The target is a DUF86 domain-containing protein: MSDKNPIIFLEHIIESIECIDEYLGGVSLAEFKSDKKTHDAVIRQLEIIGEAVKNLPEELRVKYTDLPWKEMAGLRDILIHHYFGVDLELTYEVVINDLKPIKEKIAVILNQLRSQ

The starting design is a 92-residue minibinder: GPPPINRALFAVEPPKENPEPFTPEELKAKAEALEAAIRRKLGIEAENLIVIPADDDPDTVFVYVKSTLKSSTVKDFIEGLGAKVSGLEYDQ

In silico complex, binder last:
Amino acid sequence: MSDKNPIIFLEHIIESIECIDEYLGGVSLAEFKSDKKTHDAVIRQLEIIGEAVKNLPEELRVKYTDLPWKEMAGLRDILIHHYFGVDLELTYEVVINDLKPIKEKIAVILNQLRSQ
Amino acid sequence: GPPPINRALFAVEPPKENPEPFTPEELKAKAEALEAAIRRKLGIEAENLIVIPADDDPDTVFVYVKSTLKSSTVKDFIEGLGAKVSGLEYDQ
């Protein structure tokens, strides 16, 4: 564990997921794709999540193997790929299917770390 | 009607001959070989496939794929090349 405080990065992940939840309450895929302001904001938050994961200590990532750490970081790499632009369907699928379980698991980790 | 489109994002660790991390050049070559294998053997067109080295993990290649194949078919193919694969799969 280097100088970095994992709590701060885990908090950033939760905050970004909560922002996405606000942006997408009740929004369909078609509405998401047609609303440039909303999908740009969601994509920005997913990039922040990926960066936060890359800053977590490796020890924490290997301890909590039930989170998709590599995939969370890999989504950022895919989103910044210069030949294709952003795949809005993939973005929406991550938001709808993966972020709530991820937030719940990260909240457990934070509670454990804060209780030490 | 037309068959549904499935999507998957895989984190792929190519098979290693020794324990050292790949160099960036080795990982790029692995990504290019993997892309070519997926395109040739699974018939997936370039516009439906992104295969890129991870920028923070010297042993990981990311694969993003859209196809009418089940995501498990694509995953099994990549694993059959000797790679370790995890991922997020969105089959219709």

The binder lays a four-stranded sheet against a mostly helical site. On the target, Gly74, Leu75, Ile78, Leu90 and Val94 form a nonpolar patch. Around it lie the basic Lys54, Lys70 and Arg76 and the acidic Glu71, Asp77, Asp87, Glu89, Glu93 and Asp98.

All structures and binding outcomes here are computational predictions, and none comes from an assay. Each mutant is made from, and compared with, the best design so far, called the parent sequence. Substitutions always refer to the binder.

## Mutant 1: D55Y and G87N

Within the binder, the D55Y and G87N changes are predicted to decrease affinity sharply. In the parent sequence, loop residue Asp55 forms salt bridges with target Lys54 and Arg76, while the backbone of Gly87, on strand 4, hydrogen-bonds to target Glu71. Tyrosine removes the charge and asparagine may crowd a close backbone approach, but the mutant has no reliable binding mode to check this against.

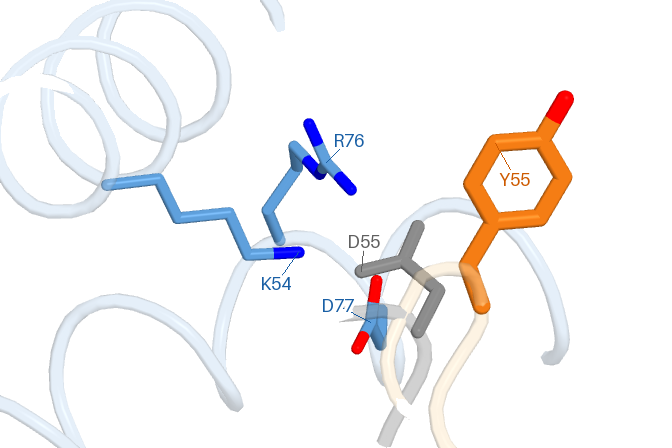
D55Y beside target Lys54, Arg76 and Asp77, with the old side chain gray, the new one orange and target residues blue. These views use one predicted model apiece and draw its polar contacts as dashes; some don't hold up in repeat predictions, and the text doesn't count them.

## Mutant 2: A46T and Y90R

Introducing A46T and Y90R is expected to lower binding. Binder Tyr90, on strand 4, lies against target Leu90, Glu93 and Val94 and hydrogen-bonds to Asp98. Arginine offers only a salt bridge to Asp98, probably a poor trade for the ring's packing. Loop position 46 hardly reaches the target with either residue.

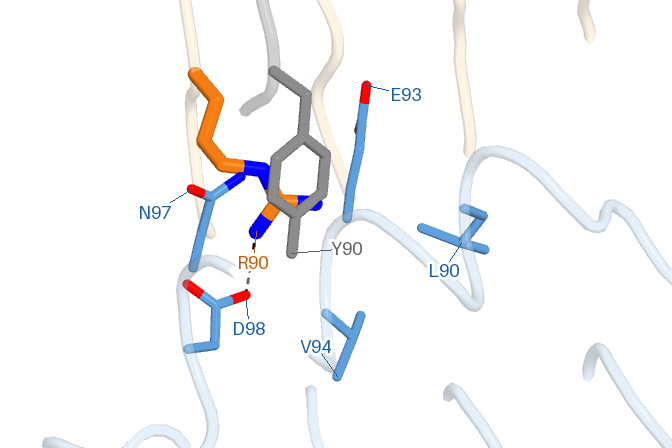
Y90R with target Leu90, Glu93, Val94 and Asp98.

## Mutant 3: E13S and Q92M

For E13S with Q92M, the computed effect on binding is unfavorable. Strand 1 position 13 only grazes target Lys70 before and after, and the binder's last residue loses a faint contact with target Glu93. These local changes explain little, though binder Arg7 also loses its salt bridges to target Asp87 and Glu89.

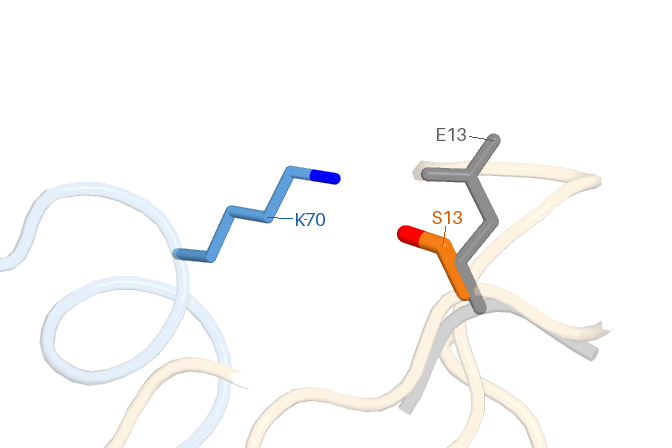
E13S near target Lys70.

## Mutant 4: Y64F and Q92R

The Y64F and Q92R changes increase the binder's predicted affinity, and this mutant becomes the parent sequence. On strand 3, Phe64 keeps the tyrosine's packing against target Ile78, Asp87 and Leu90 but gives up the hydrogen bond to Asp87. Arg92 gains a salt bridge with target Glu93. Either a less polar ring or the added charge pair could be responsible.

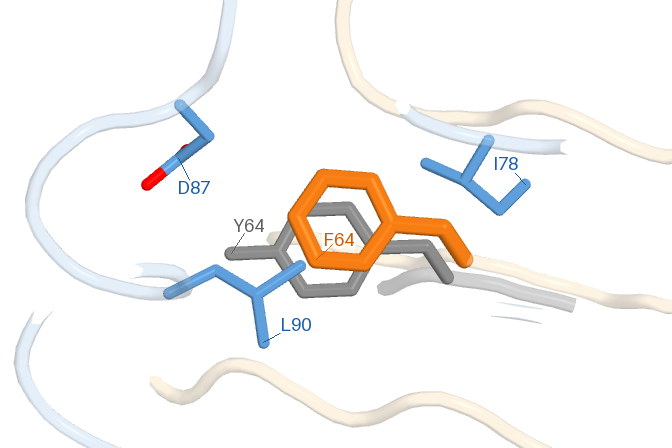
Y64F with target Ile78, Asp87 and Leu90.

## Mutant 5: L9I and A11E

Introducing L9I and A11E is predicted to lower binding greatly. Both sit on strand 1. Leu9 rests on target Leu75, whereas Ile9 meets target Leu90 instead. Glu11 keeps the alanine's contact with target Lys70 but brings a negative charge close to target Glu71. Repulsion and shifted packing are both plausible causes.

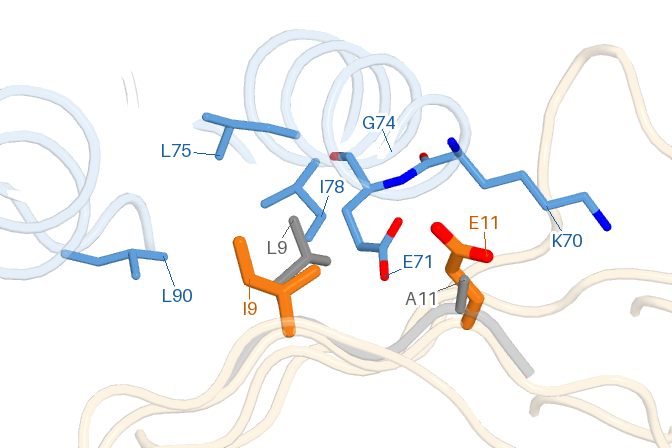
L9I and A11E with target Lys70, Glu71, Leu75 and Leu90.

## Mutant 6: F62I and Y90L

The modelled effect of F62I with Y90L is strongly unfavorable for binding. Phe62, on strand 3, covers target Lys70, Gly74 and Asp77, while isoleucine touches Gly74 and Ile78. Binder Leu90 only brushes the surface that Tyr90 covered and cannot hydrogen-bond to target Asp98. Together with Y90R, this suggests that the position needs both a ring and a polar tip.

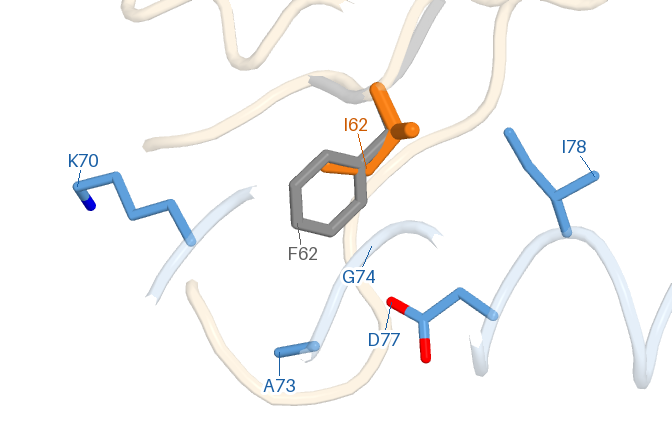
F62I with target Lys70, Gly74, Asp77 and Ile78.

## Mutant 7: F64Y and S86I

Within the binder, F64Y and S86I decrease the expected affinity. Tyr64 restores the hydrogen bond to target Asp87 and packs as before. On strand 4, Ile86 trades the serine's hydrogen bond to target Glu71 for packing against Lys70 and Glu71. A nonpolar side chain may suit these charged neighbors poorly.

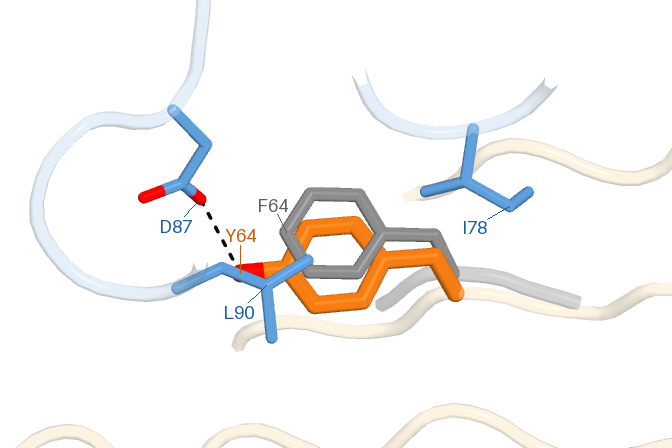
F64Y with target Ile78, Asp87 and Leu90.

## Mutant 8: I50E and F64Y

Introducing I50E and F64Y lowers predicted binding. Ile50, on strand 2, contacts target Ile78, His81 and His82, and glutamate keeps only His82, which probably leaves nonpolar surface less covered. Tyr64 again hydrogen-bonds to target Asp87. Both returns to tyrosine fare worse, hinting that phenylalanine is preferred, although each comes with another substitution.

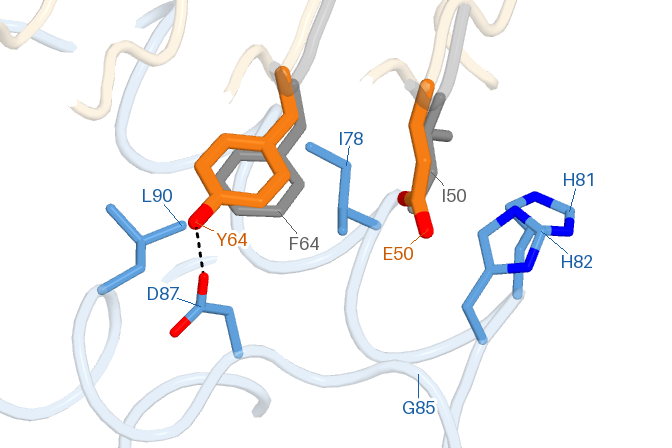
F64Y and I50E with target Ile78, His81, His82, Asp87 and Leu90.

## Mutant 9: N18T and D56G

For N18T with D56G, the predicted effect on binding is favorable, so both are carried forward. Neither new loop residue holds a lasting target contact, and Asp56 only skimmed target Lys54. Binder Asp55, however, gains a backbone hydrogen bond to Lys54, and binder Phe62 reaches target Ala73. Glycine may let the loop settle closer, though Thr18 could also contribute.

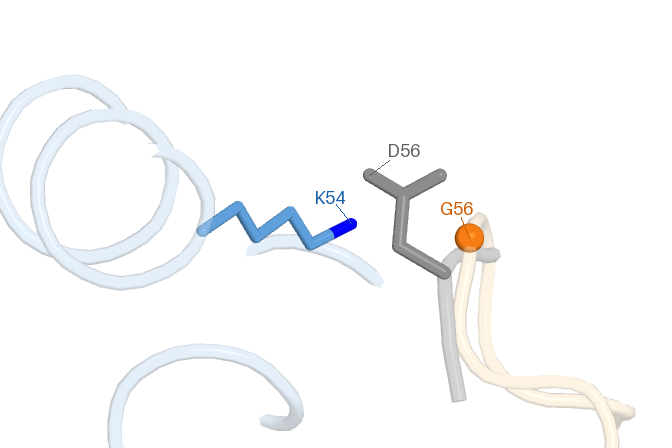
D56G near target Lys54.

## Mutant 10: F64I and G87E

The F64I and G87E changes are computed to decrease affinity severely, leaving no dependable model of the complex. Isoleucine replaces the ring lying on target Ile78, Asp87 and Leu90. Glutamate adds bulk and negative charge where the binder's backbone meets target Glu71. Either could be disruptive, and this echoes the earlier result with G87N.

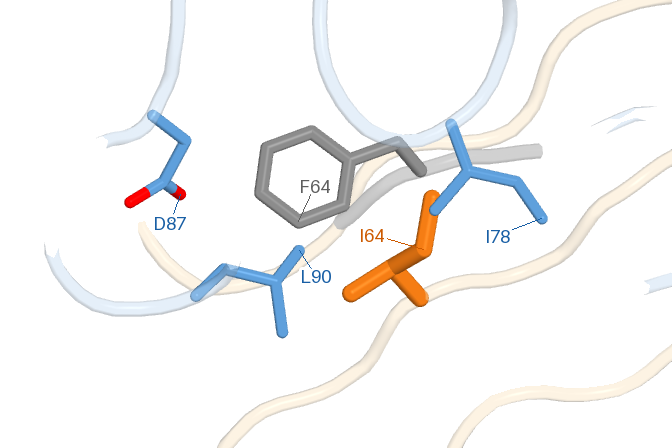
F64I with target Ile78, Asp87 and Leu90.

## Mutant 11: R7K and S86R

Introducing R7K and S86R is expected to lower binding drastically, and the mutant's placement on the target is uncertain. Arg7, on strand 1, pairs with target Asp87 and Glu89 and leans on Leu90. Lysine keeps the charge but lacks the broad guanidinium group that can span neighboring acids. Arg86 might attract target Glu71, but could equally be repelled by Lys70.

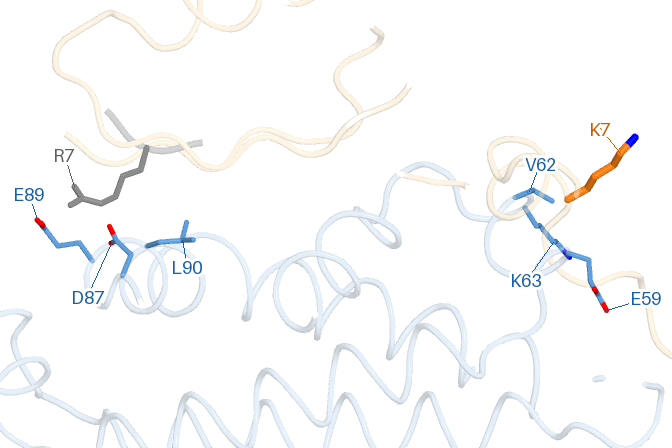
R7K laid onto the parent sequence's pose, with target Asp87, Glu89 and Leu90.

## Mutant 12: A11R and S86T

For A11R with S86T, the computed effect on binding is very unfavorable, with no trustworthy bound arrangement. Binder Ala11 sits against target Lys70, where arginine would add bulk and like charge. Threonine keeps the hydroxyl that Ser86 offers target Glu71 but adds a branch. Since both charges at position 11 accompany large losses, space may be the limit there.

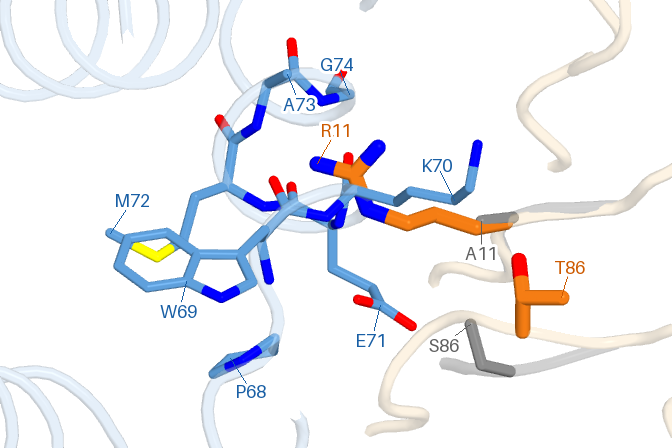
A11R and S86T laid onto the parent sequence's pose, with target Lys70, Glu71 and Gly74.

## Mutant 13: L9Y and T60V

Within the binder, L9Y and T60V are predicted to decrease affinity steeply. Tyr9 reaches beyond the leucine's contact with target Leu75, packing on Glu71, Gly74 and Ile78 too and hydrogen-bonding to the helix backbone. Yet loop residue Val60 cannot keep the threonine's hydrogen bond to target Lys70, and binder Asp55 loses its salt bridge to Lys54. The larger ring may displace the binder, so added contacts need not mean a better fit.

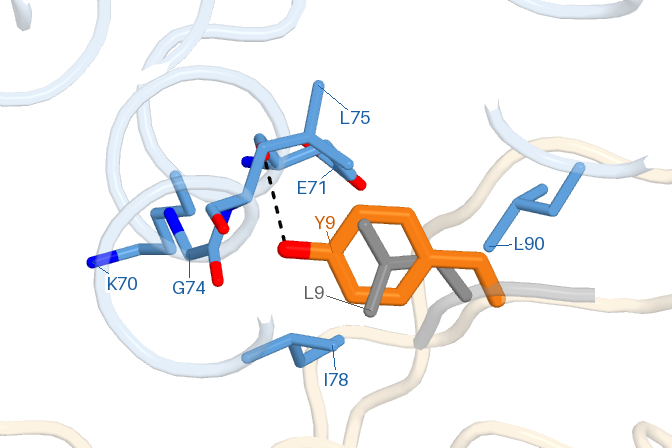
L9Y with target Glu71, Gly74, Leu75 and Ile78.

## Mutant 14: D57M and F62N

Introducing D57M and F62N raises predicted binding, making this the parent sequence. Loop residue 57 exchanges a salt bridge to target Lys70 for methionine packing against Lys54, Arg61 and Ala73. Asn62 covers less than phenylalanine but stays on target Gly74 and hydrogen-bonds to Asp77. Binder Glu13 now pairs with Lys70, perhaps compensating for the lost aspartate. A ring at 62 thus seems dispensable, at least alongside Met57.

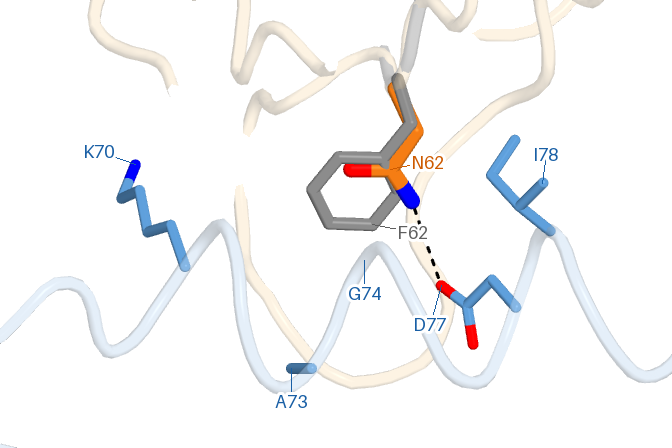
F62N with target Lys70, Ala73, Gly74 and Asp77.

## Mutant 15: D55E and S86N

The modelled effect of D55E with S86N is roughly neutral for binding, and the parent sequence stays. Glu55 preserves the salt bridges to target Lys54 and Arg76 and the backbone hydrogen bonds to Lys54 and Asp77, suggesting that charge matters more than length. Asn86 makes only a glancing contact with target Glu71, so the serine's hydrogen bond appears nonessential.

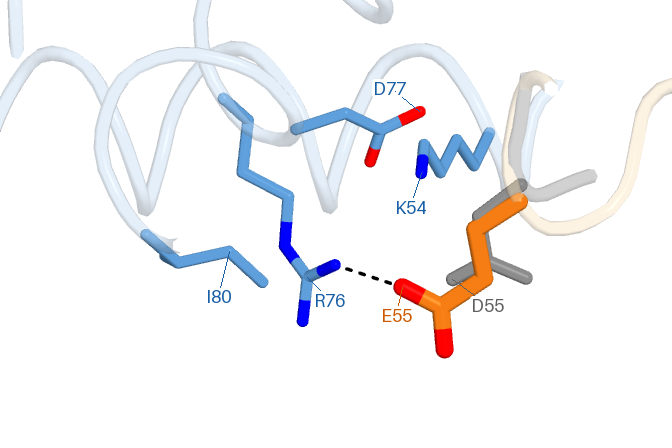
D55E with target Lys54, Arg76 and Asp77.

## Mutant 16: K66L and L88F

The K66L and L88F changes decrease the binder's computed affinity. On strand 3, Leu66 gives up the lysine's salt bridge to target Asp87. On strand 4, Phe88 keeps the leucine's contacts with target Pro68 and Glu71 and extends to Asp98. Binder Glu13 also loses its pairing with target Lys70. The extra packing probably cannot offset the missing charge pairs.

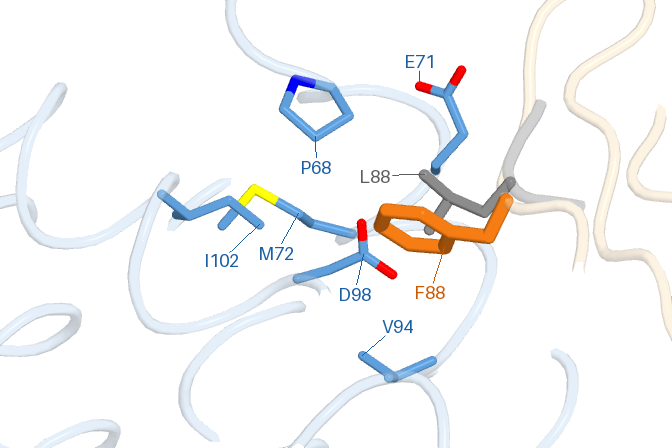
L88F with target Pro68, Glu71 and Asp98.

## Mutant 17: E13I and A54G

Introducing E13I and A54G is predicted to leave binding about the same, and neither is kept. Ile13 loses the salt bridge to target Lys70, while binder Met57 picks up packing against that lysine. Loop position 54 only skirts target Asp77 either way. The Glu13 salt bridge therefore looks optional.

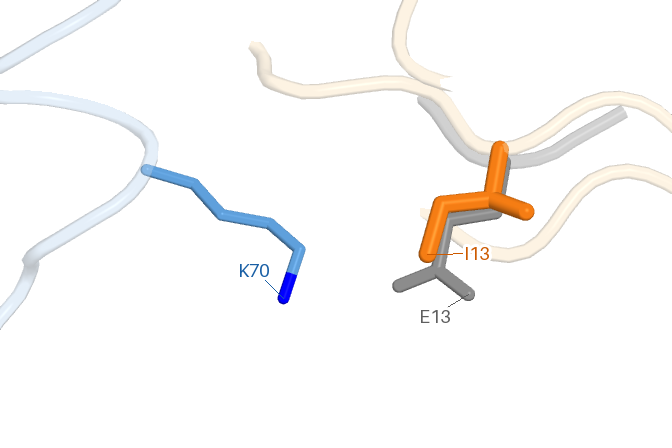
E13I near target Lys70.

## The resulting design

The best design overall is mutant 14: GPPPINRALFAVEPPKETPEPFTPEELKAKAEALEAAIRRKLGIEAENLIVIPADGMPDTVNVFVKSTLKSSTVKDFIEGLGAKVSGLEYDR

It carries N18T, D56G, D57M, F62N, Y64F and Q92R, and is predicted to bind far better than the start, with a confidently modelled interface. The salt bridge first seen for Arg92 is no longer among its steady contacts.

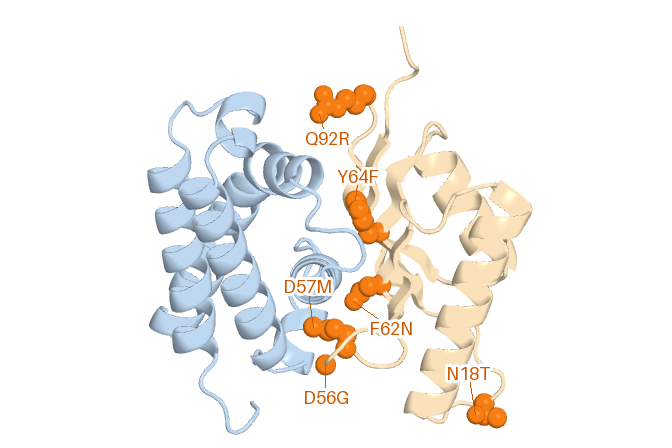
The final complex, with the target pale blue, the binder pale orange and side chains that differ from the start as orange spheres.

## What this target wants

Because substitutions came in pairs, individual preferences remain inferences. The predictions favor a nonpolar center, with binder Leu9 on target Leu75, Ile50 and Ile52 on Ile78, and Phe64 across Ile78 and Leu90. Binder Tyr90 supplies both a ring for target Leu90 and Val94 and a hydroxyl for Asp98.

Around that center, they favor binder Arg7 and Lys66 facing the acids at target Asp87 and Glu89, and either acidic residue at 55 facing target Lys54 and Arg76. Near the same loop, binder Gly56, Met57, Thr60 and Asn62 work well together. Position 13 is tolerant, and 86 does best with serine or asparagine.

The predictions argue against enlarging binder Ala11 or Gly87, reshaping Leu9, putting charge at 50, or removing the rings at 64 and 90.